Client: The target is a glycosyl hydrolase family 36 C-terminal domain-containing protein from Bdelloidea: MMGKLGYDIVVSKLDEHELSFSQESLRIYNRIKHIIWYGDLFRLVSPYRSGSDIASLMYVNENQSQAIWFTYLINNRYRAGSNRPILLKGLDPTKTYKIQEINIYPDTNNSTIINENNISGDYLLTCGFNPMVDDKRKSVVIELTEQSS

The starting design is a 69-residue minibinder: SREMVLVMFGRYIYVLIRMYLAKYPNPEKKRYLKIADELLAKLEENKTTEKEAEKIIRQLDALFEEILQ

Predicted complex (target, then binder):
């Protein structure tokens, strides 16, 4: 049975030979924890909605310059995943954002495929963005950072 | 749900602890991993509430800060 999160990563069983610590991992941790501790929470996709295969929510810091966006697969059903954009919340529609996937599980090669520049907050709020969660990408974490135009 | 994101974040801290202790020898490694394993097990219990998850995550964070010293 899948645990509380509904995906099959068992972090206590990770092979230590495949683990690699880096200073980048620590920088990401410190950035993420500040936004999660002090940011505002916005729920994007409810895990309790009938027929939903994913859950998604995000934290946005006070001045809307940074956000952390979580999307994860609830179940392991056939063809589960995201196939269209998810509307974001809490962003400043007048700001421009960089969208960058963060790898918080060191299981391997190139699991980060999302890296987009110059996306307006208005676009993200009204059209959304597809985090591309599927059977191979069961947990996707995306950082949004304000860019200078 | 917020508790599910908190569980994911707690798992991330746990992985960082494992990664750090795998890279840098520590005479307390066995003790630190036992504490981290116990905290992770509590975090992943089906009935863990948002409030309980926050407490456990703070404990994992404090543990990692101690290890980093």
């Amino acid at each position: 049975m899948m645990g509380k999160l509904g995906y099959d990563i068992v972090v206590s069983k990770l092979d230590e030979h495949e683990l690699s610590f880096s200073q980048e991992s620590l920088r990401i941790y410190n950035r993420i924890k500040h936004i999660i501790w002090y940011g505002d929470l916005f729920r994007l996709v409810s895990p309790y909605r009938s027929g939903s295969d994913i859950a998604s929510l995000m934290y946005v810091n006070e001045n809307q310059s940074q956000a952390i966006w979580f999307t994860y697969l609830i179940n392991n059903r056939y063809r589960a995943g995201s196939n269209r954009p998810i509307l974001l919340k809490g962003l400043d529609p007048t700001k421009t954002y960089k969208i960058q996937e963060i790898n918080i599980y060191p299981d391997t090669n190139n699991s980060t495929i999302i890296n987009e520049n110059n996306i307006s907050g208005d676009y993200l709020l009204t059209c959304g963005f597809n985090p591309m969660v599927d059977d191979k990408r069961k947990s996707v974490v995306i950082e949004l950072t304000e860019q200078s135009s | 749900s917020r508790e599910m994101v908190l569980v994911m974040f707690g798992r991330y801290i746990y992985v960082l602890i494992r990664m750090y202790l795998a890279k840098y020898p520590n005479p307390e490694k066995k003790r630190y991993l036992k504490i981290a394993d116990e905290l992770l097990a509590k975090l992943e219990e089906n009935k863990t509430t948002e409030k309980e998850a926050e407490k456990i995550i703070r404990q994992l964070d404090a543990l990692f800060e101690e290890i980093l010293q």

Where do they meet?

Consultant: The binder's first helix lies across the target's helical residues Tyr29, Ile32 and Ile36, strand residues Leu57, Tyr59 and Phe70, and loops around Phe21 and Pro106. Its third helix reaches the target's Lys33 and Trp37. All structures and binding effects here are predictions, not experimental findings.

Client: The binder's Tyr12 touches the target's Ile28, Tyr29, Ile32 and Ile104 and hydrogen-bonds to its Ser25 backbone. Would you expect Tyr12 to Phe to help engagement?

Consultant: No, predicted engagement seems unaffected, so the starting design remains the baseline, our best so far. Phe loses the hydrogen bond but keeps the packing, suggesting the hydroxyl adds little here.

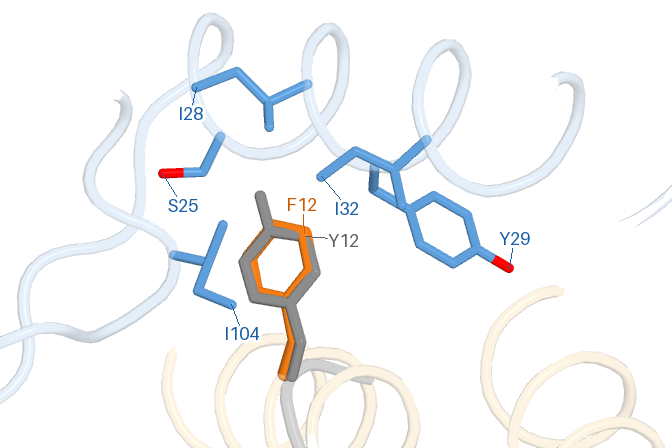
Tyr12 to Phe, with the old side chain gray, the new one orange, and target residues including Ser25, Tyr29 and Ile104 blue. Only one of the repeated predictions is pictured each time, with dashes for its possible hydrogen bonds; the text goes by what most predictions agree on, which may be fewer bonds.

Client: The binder's Phe9 rests against the target's Tyr29, Ile32, Lys33 and Ile36. Does Phe9 to Asp, with Tyr12 to Met, make the binder stickier?

Consultant: No, it is predicted to be less sticky, and no reliable pose emerges. Putting a charge against that largely hydrophobic patch may be costly, though Met could contribute.

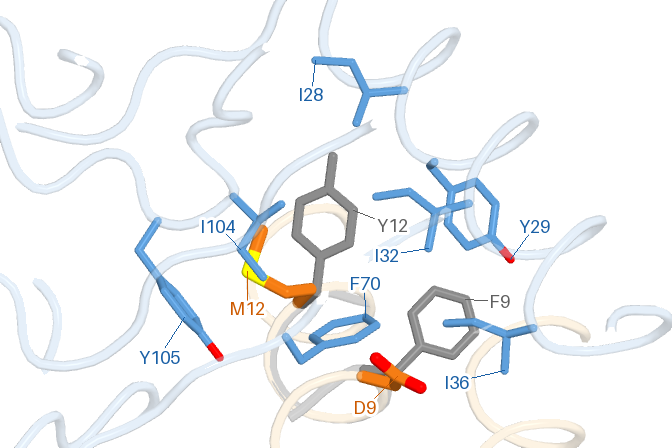
Phe9 to Asp and Tyr12 to Met, overlaid on the baseline pose near target Tyr29, Ile32 and Ile36.

Client: The binder's Met19 touches the target's Leu19, Ser20, Phe21 and Pro106. Does the Met19 to Gln variant outperform the baseline?

Consultant: It does in the predictions, and becomes the baseline. Of those neighbours, Gln keeps only Phe21, so the contacts don't readily explain the gain.

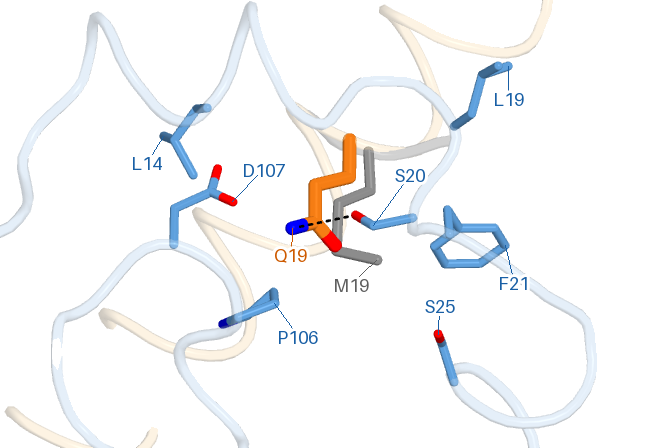
Met19 to Gln beside target Leu19, Ser20, Phe21 and Pro106.

Client: The binder's Tyr12 now touches the target's Tyr29, Ile32 and Ile104, while its third-helix Lys51 has no lasting contact. Is Tyr12 to Phe with Lys51 to Glu likely to hurt?

Consultant: No, it should help greatly, and both are carried forward. Phe12 additionally reaches the target's Ser25, Ile28 and Pro106, while Glu51 stays uninvolved. The ring may seat better without its hydroxyl, but Phe alone is neutral in the starting design, so Glu51 or the presence of Gln19 may matter.

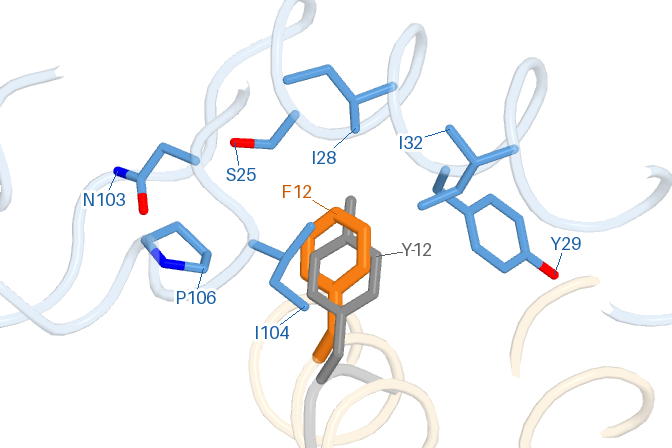
Tyr12 to Phe among target Ser25, Ile28, Tyr29, Ile104 and Pro106.

Client: The binder's Leu16 meets target Ser25 and Tyr29, its Arg58 meets target Trp37, and its Phe64 meets target Leu26 and Tyr29. Is binding gained or reduced with Leu16 to Tyr, Arg58 to Lys and Phe64 to Leu?

Consultant: Predicted binding is sharply reduced, with no dependable pose. Packing around the target's Tyr29 may be disrupted, but no single replacement can be blamed.

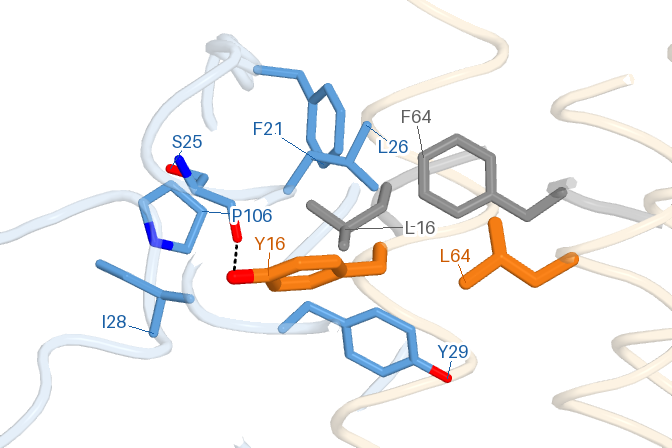
Leu16 to Tyr and Phe64 to Leu near target Ser25, Leu26 and Tyr29.

Client: The binder's Glu44 grazes target Lys4, its loop residue Asn46 has no stable partner, and its Ile57 leans on target Trp37. Does it bind better with Glu44 to Ser, Asn46 to His and Ile57 to Gln?

Consultant: No, worse as modelled. Ser44 brushes target Val11, His46 stays uninvolved, and Gln57 hardly reaches Trp37. Weaker nonpolar contact with that ring is one possible cause.

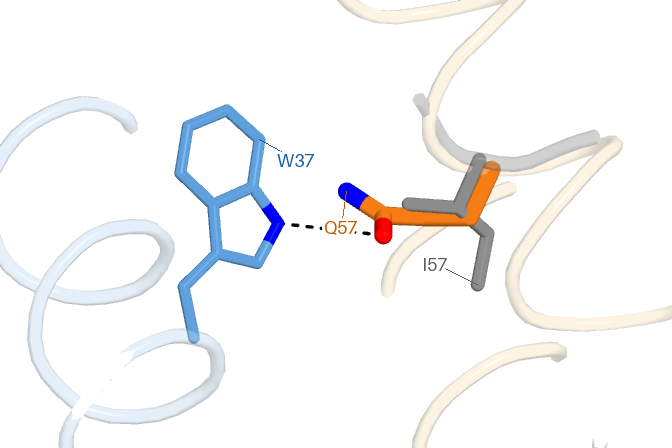
Ile57 to Gln beside target Trp37.

Client: The binder's Phe12 sits between the target's Tyr29 helix and Ile104 loop. Its Gln19 now touches target Ser20 and Phe21 and hydrogen-bonds to the Pro106 backbone. Would you expect Phe12 to Lys with Gln19 to Leu to help?

Consultant: No, it should hinder engagement severely. The pose shifts, Lys12 contacts only the target's Tyr105, and Leu19 makes just glancing contacts. Losing the aromatic packing and losing the amide's hydrogen bond could both matter.

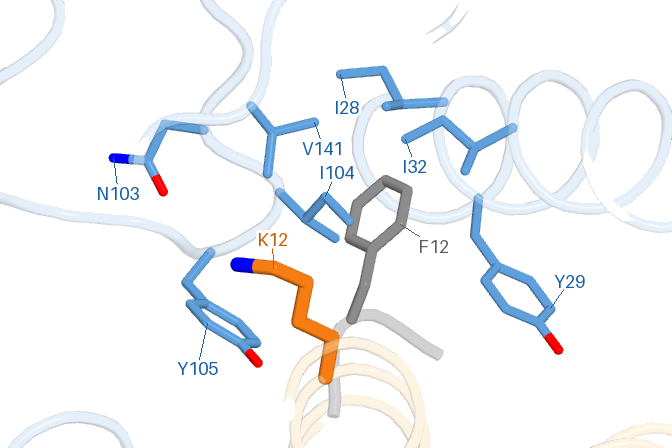
Phe12 to Lys near target Tyr29, Ile104 and Tyr105.

Client: The binder's Val15 lies against the target's Pro106 and Asp107. Does Val15 to Ile, with Phe12 to Tyr and Ile57 to Ala, make it stickier?

Consultant: No, it is expected to be far less sticky. Tyr12 keeps only target Tyr29 and Ile104, Ile15 meets target Leu14, Tyr105 and Pro106, and Ala57 skims target Trp37. Extra bulk at positions 12 and 15 may unseat the helix, though this trial cannot separate the effects.

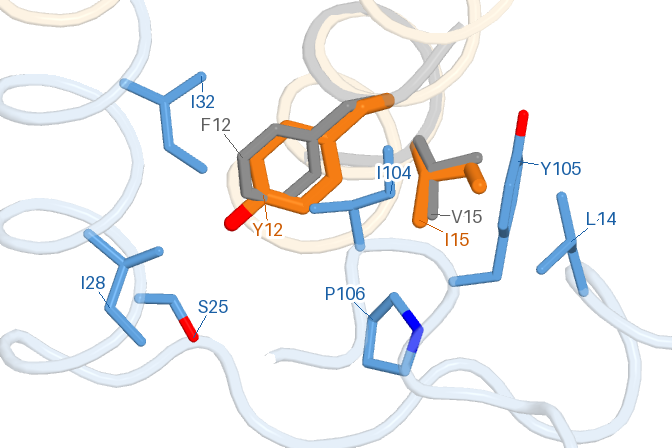
Phe12 to Tyr and Val15 to Ile near target Leu14, Ile104, Tyr105 and Pro106.

Client: The binder's Arg2, early in the first helix, touches the target's Leu41. Is it correct that Arg2 to Gln outperforms the baseline?

Consultant: No, it is predicted to underperform. Gln keeps that contact and adds a hydrogen bond to target Tyr59, so the contacts leave the loss unexplained.

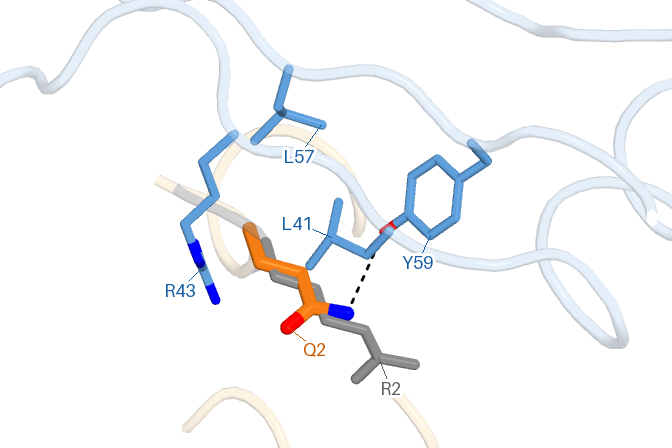
Arg2 to Gln beside target Leu41, Arg43 and Tyr59.

Client: Is Leu16 to Ser, where the binder meets the target's Ser25 and Tyr29, likely to hurt?

Consultant: Yes, it is predicted to hurt badly, and the binder cannot be placed with confidence. Ser is probably too small and polar to fill that space. The earlier trial containing Tyr16 also fares poorly, so leucine's particular fit may matter.

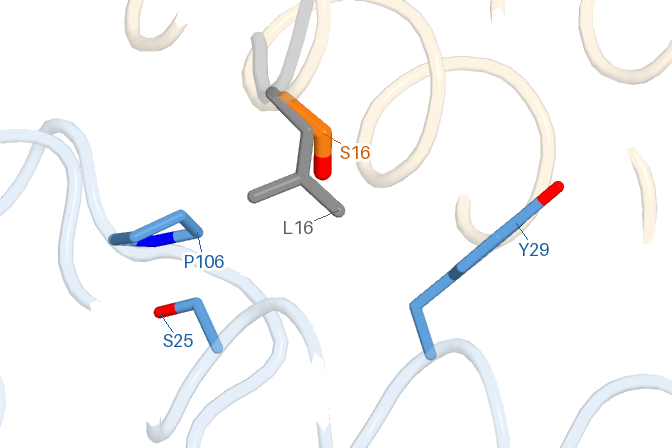
Leu16 to Ser, overlaid on the baseline pose near target Ser25, Tyr29 and Pro106.

Client: The binder's Arg18 grazes target Val11 and Leu14, its Gln19 bridges the Phe21 and Pro106 loops, and its Glu45 has no lasting contact. Is binding gained or reduced with Arg18 to Asn, Gln19 to Glu and Glu45 to Asp?

Consultant: Greatly reduced, by prediction. Asn18 and Asp45 find no stable partner. Glu19 keeps target Ser20 and Phe21 but loses the Pro106 backbone bond, plausibly because a carboxylate cannot donate one. The added negative charge may also contribute.

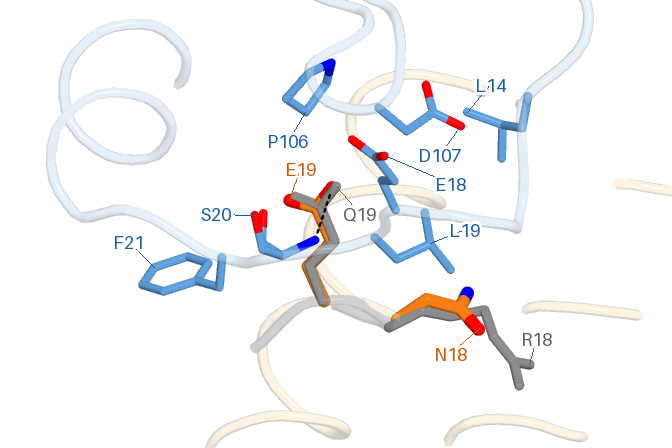
Arg18 to Asn and Gln19 to Glu near target Leu14, Ser20, Phe21 and Pro106.

Client: The binder's Val5 nestles against the target's Leu57, Tyr59 and Phe70. Does it bind better with Val5 to Gln?

Consultant: No, computed binding is much worse, with no trustworthy pose. That hydrophobic strand surface probably accommodates a longer, polar side chain poorly.

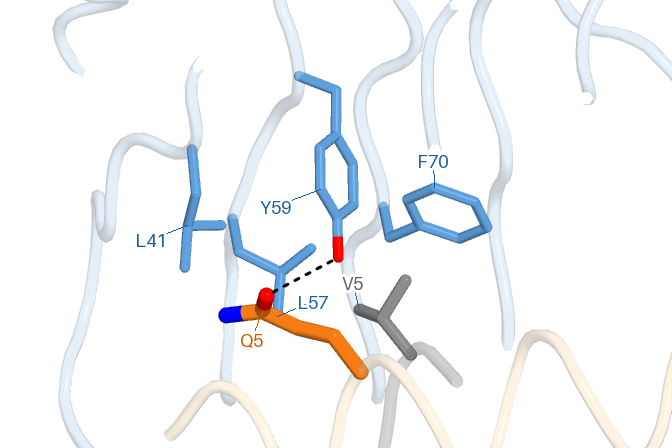
Val5 to Gln beside target Leu57, Tyr59 and Phe70.

Client: The binder's second-helix Lys30 and Leu40 make no consistent contact, while its Ile57 touches target Trp37. Would you expect Lys30 to Glu, Leu40 to Lys and Ile57 to Ala to help?

Consultant: Yes, they are predicted to help, and all three join the baseline. Glu30 and Lys40 stay off the interface, Ala57 still touches Trp37, and the binder's Asp61 gains a hydrogen bond to that tryptophan. Ala may make room for this, though its role isn't isolated.

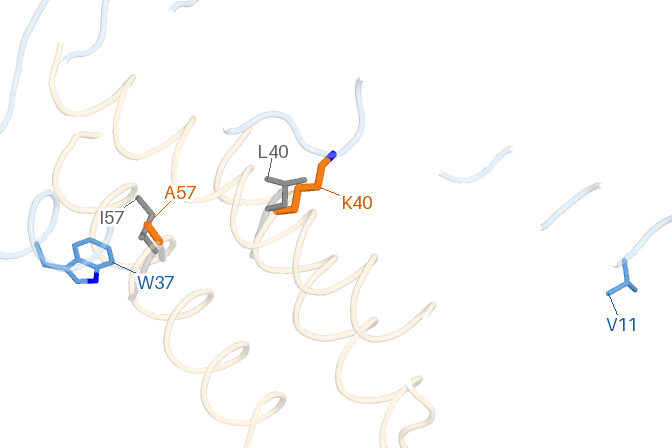
Ile57 to Ala and Leu40 to Lys with target Trp37 and Val11.

Client: Does Val15 to Ser, against the target's Pro106 and Asp107, make the binder stickier?

Consultant: No, less sticky in the predictions. Ser only brushes Pro106, suggesting that valine's methyl groups provide useful packing on this loop.

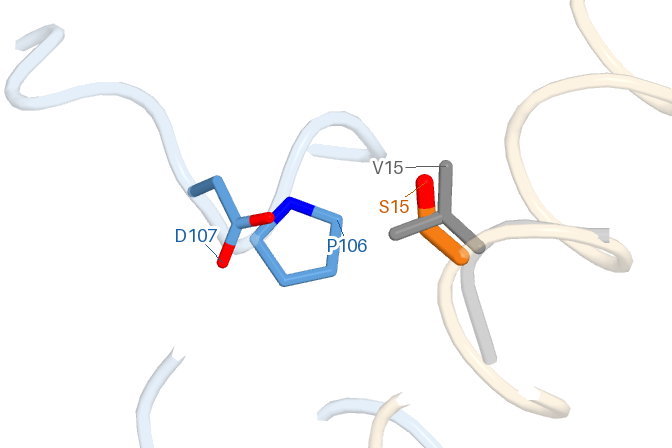
Val15 to Ser beside target Pro106 and Asp107.

Client: The binder's loop residue Tyr24 touches target Phe21, its Arg58 touches target Trp37, and its Leu68 grazes target Leu26. Does combining Tyr24 to Ser, Arg58 to Lys and Leu68 to Ile outperform the baseline?

Consultant: No, it is expected to underperform. Lys58 keeps Trp37, but Ser24 and Ile68 have no lasting contacts, and the binder's Lys23 also leaves Phe21. Uncovering that ring may be part of the cost.

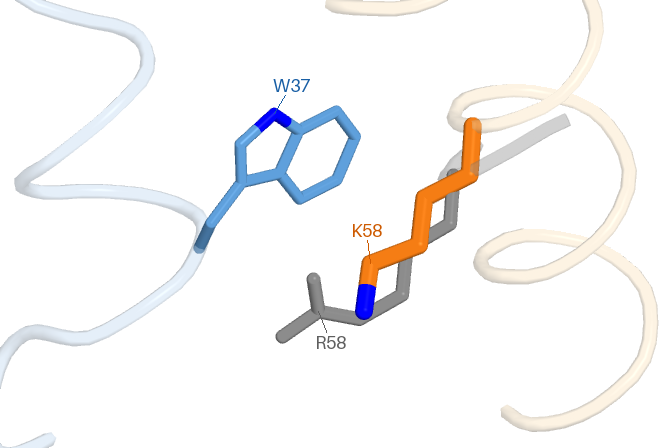
Arg58 to Lys beside target Trp37.

Client: The binder's Phe12 now touches target Ser25, Ile28, Tyr29, Ile104 and Pro106, and its Ala57 touches target Trp37. Is Phe12 to Tyr with Ala57 to Ile likely to hurt?

Consultant: Yes, the predicted loss is large. Tyr12 hydrogen-bonds to the target's Ser25 backbone and meets its Ile32, but leaves Ile28 and Pro106, while Ile57 scarcely reaches Trp37. The hydroxyl may spoil the fit in this baseline, although either replacement could be responsible.

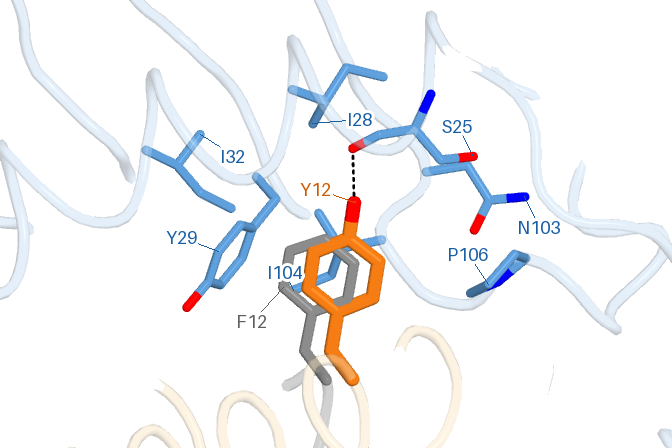
Phe12 to Tyr among target Ser25, Ile28, Tyr29 and Pro106.

Client: The binder's Lys23 ends the first helix against target Phe21. Is binding gained or reduced with Lys23 to Gln?

Consultant: Reduced, as computed. Gln hydrogen-bonds to the Phe21 backbone instead, the pose shifts, and the binder's Gln19 loses its bond to target Pro106. The new bond apparently fails to repay what is lost.

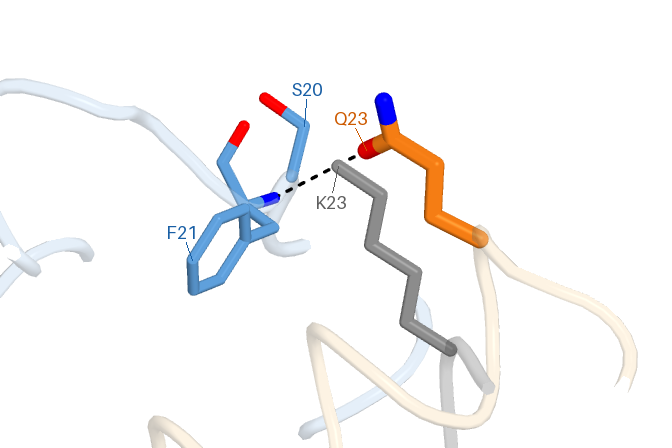
Lys23 to Gln beside target Ser20 and Phe21.

Client: The binder's Gln19 now hydrogen-bonds to the target's backbone at Leu19 and Pro106 and touches its Ser20 and Phe21. Does it bind better with Gln19 to Asp?

Consultant: No, predicted binding is worse. Asp holds no stable contact, and the binder's Lys23 and Tyr24 both leave Phe21. Asp is shorter and cannot donate hydrogen bonds, which probably stops it bridging the loops.

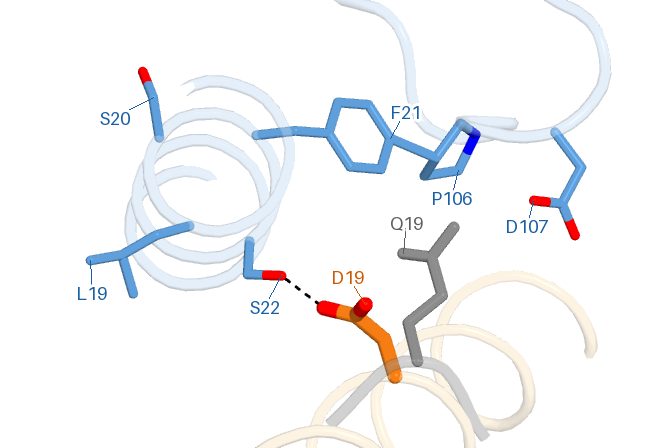
Gln19 to Asp near target Leu19, Ser20, Phe21 and Pro106.

Client: Which design comes out best?

Consultant: The one carrying Tyr12 to Phe, Met19 to Gln, Lys30 to Glu, Leu40 to Lys, Lys51 to Glu and Ile57 to Ala. It has a confidently modelled interface and is predicted to bind far better than the start. Its sequence is: SREMVLVMFGRFIYVLIRQYLAKYPNPEKERYLKIADELKAKLEENKTTEEEAEKIARQLDALFEEILQ

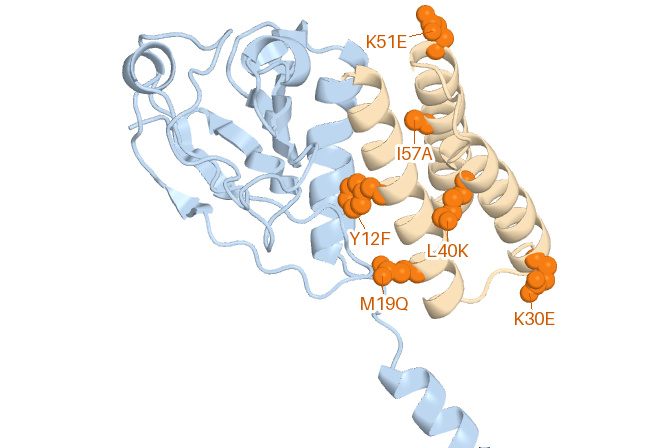
The final complex, with the target pale blue, the binder pale orange, and side chains that differ from the start as orange spheres.

Client: So what does this target want from a binder?

Consultant: The predictions favor a closely fitting hydrophobic face on the binder's first helix: Val5 on the target's strands, Phe9, Phe12 and Leu16 around its Tyr29, and Val15 on its Pro106. Single replacements support Val5, Val15 and Leu16. The case for Phe9 and Phe12 rests on combined ones, and Phe12's advantage over Tyr seems to depend on context.

They also favor the binder's Arg2, a long neutral amide at position 19 to reach the target's backbone, and Lys23, perhaps with Tyr24, against target Phe21. On the third helix, Ala57 suffices beside target Trp37, while acidic Asp61 and Glu65 pair with target Lys33, though neither acid is varied.

They argue against polar or charged side chains on the hydrophobic face, acids at position 19, and giving up close packing merely to gain a hydrogen bond.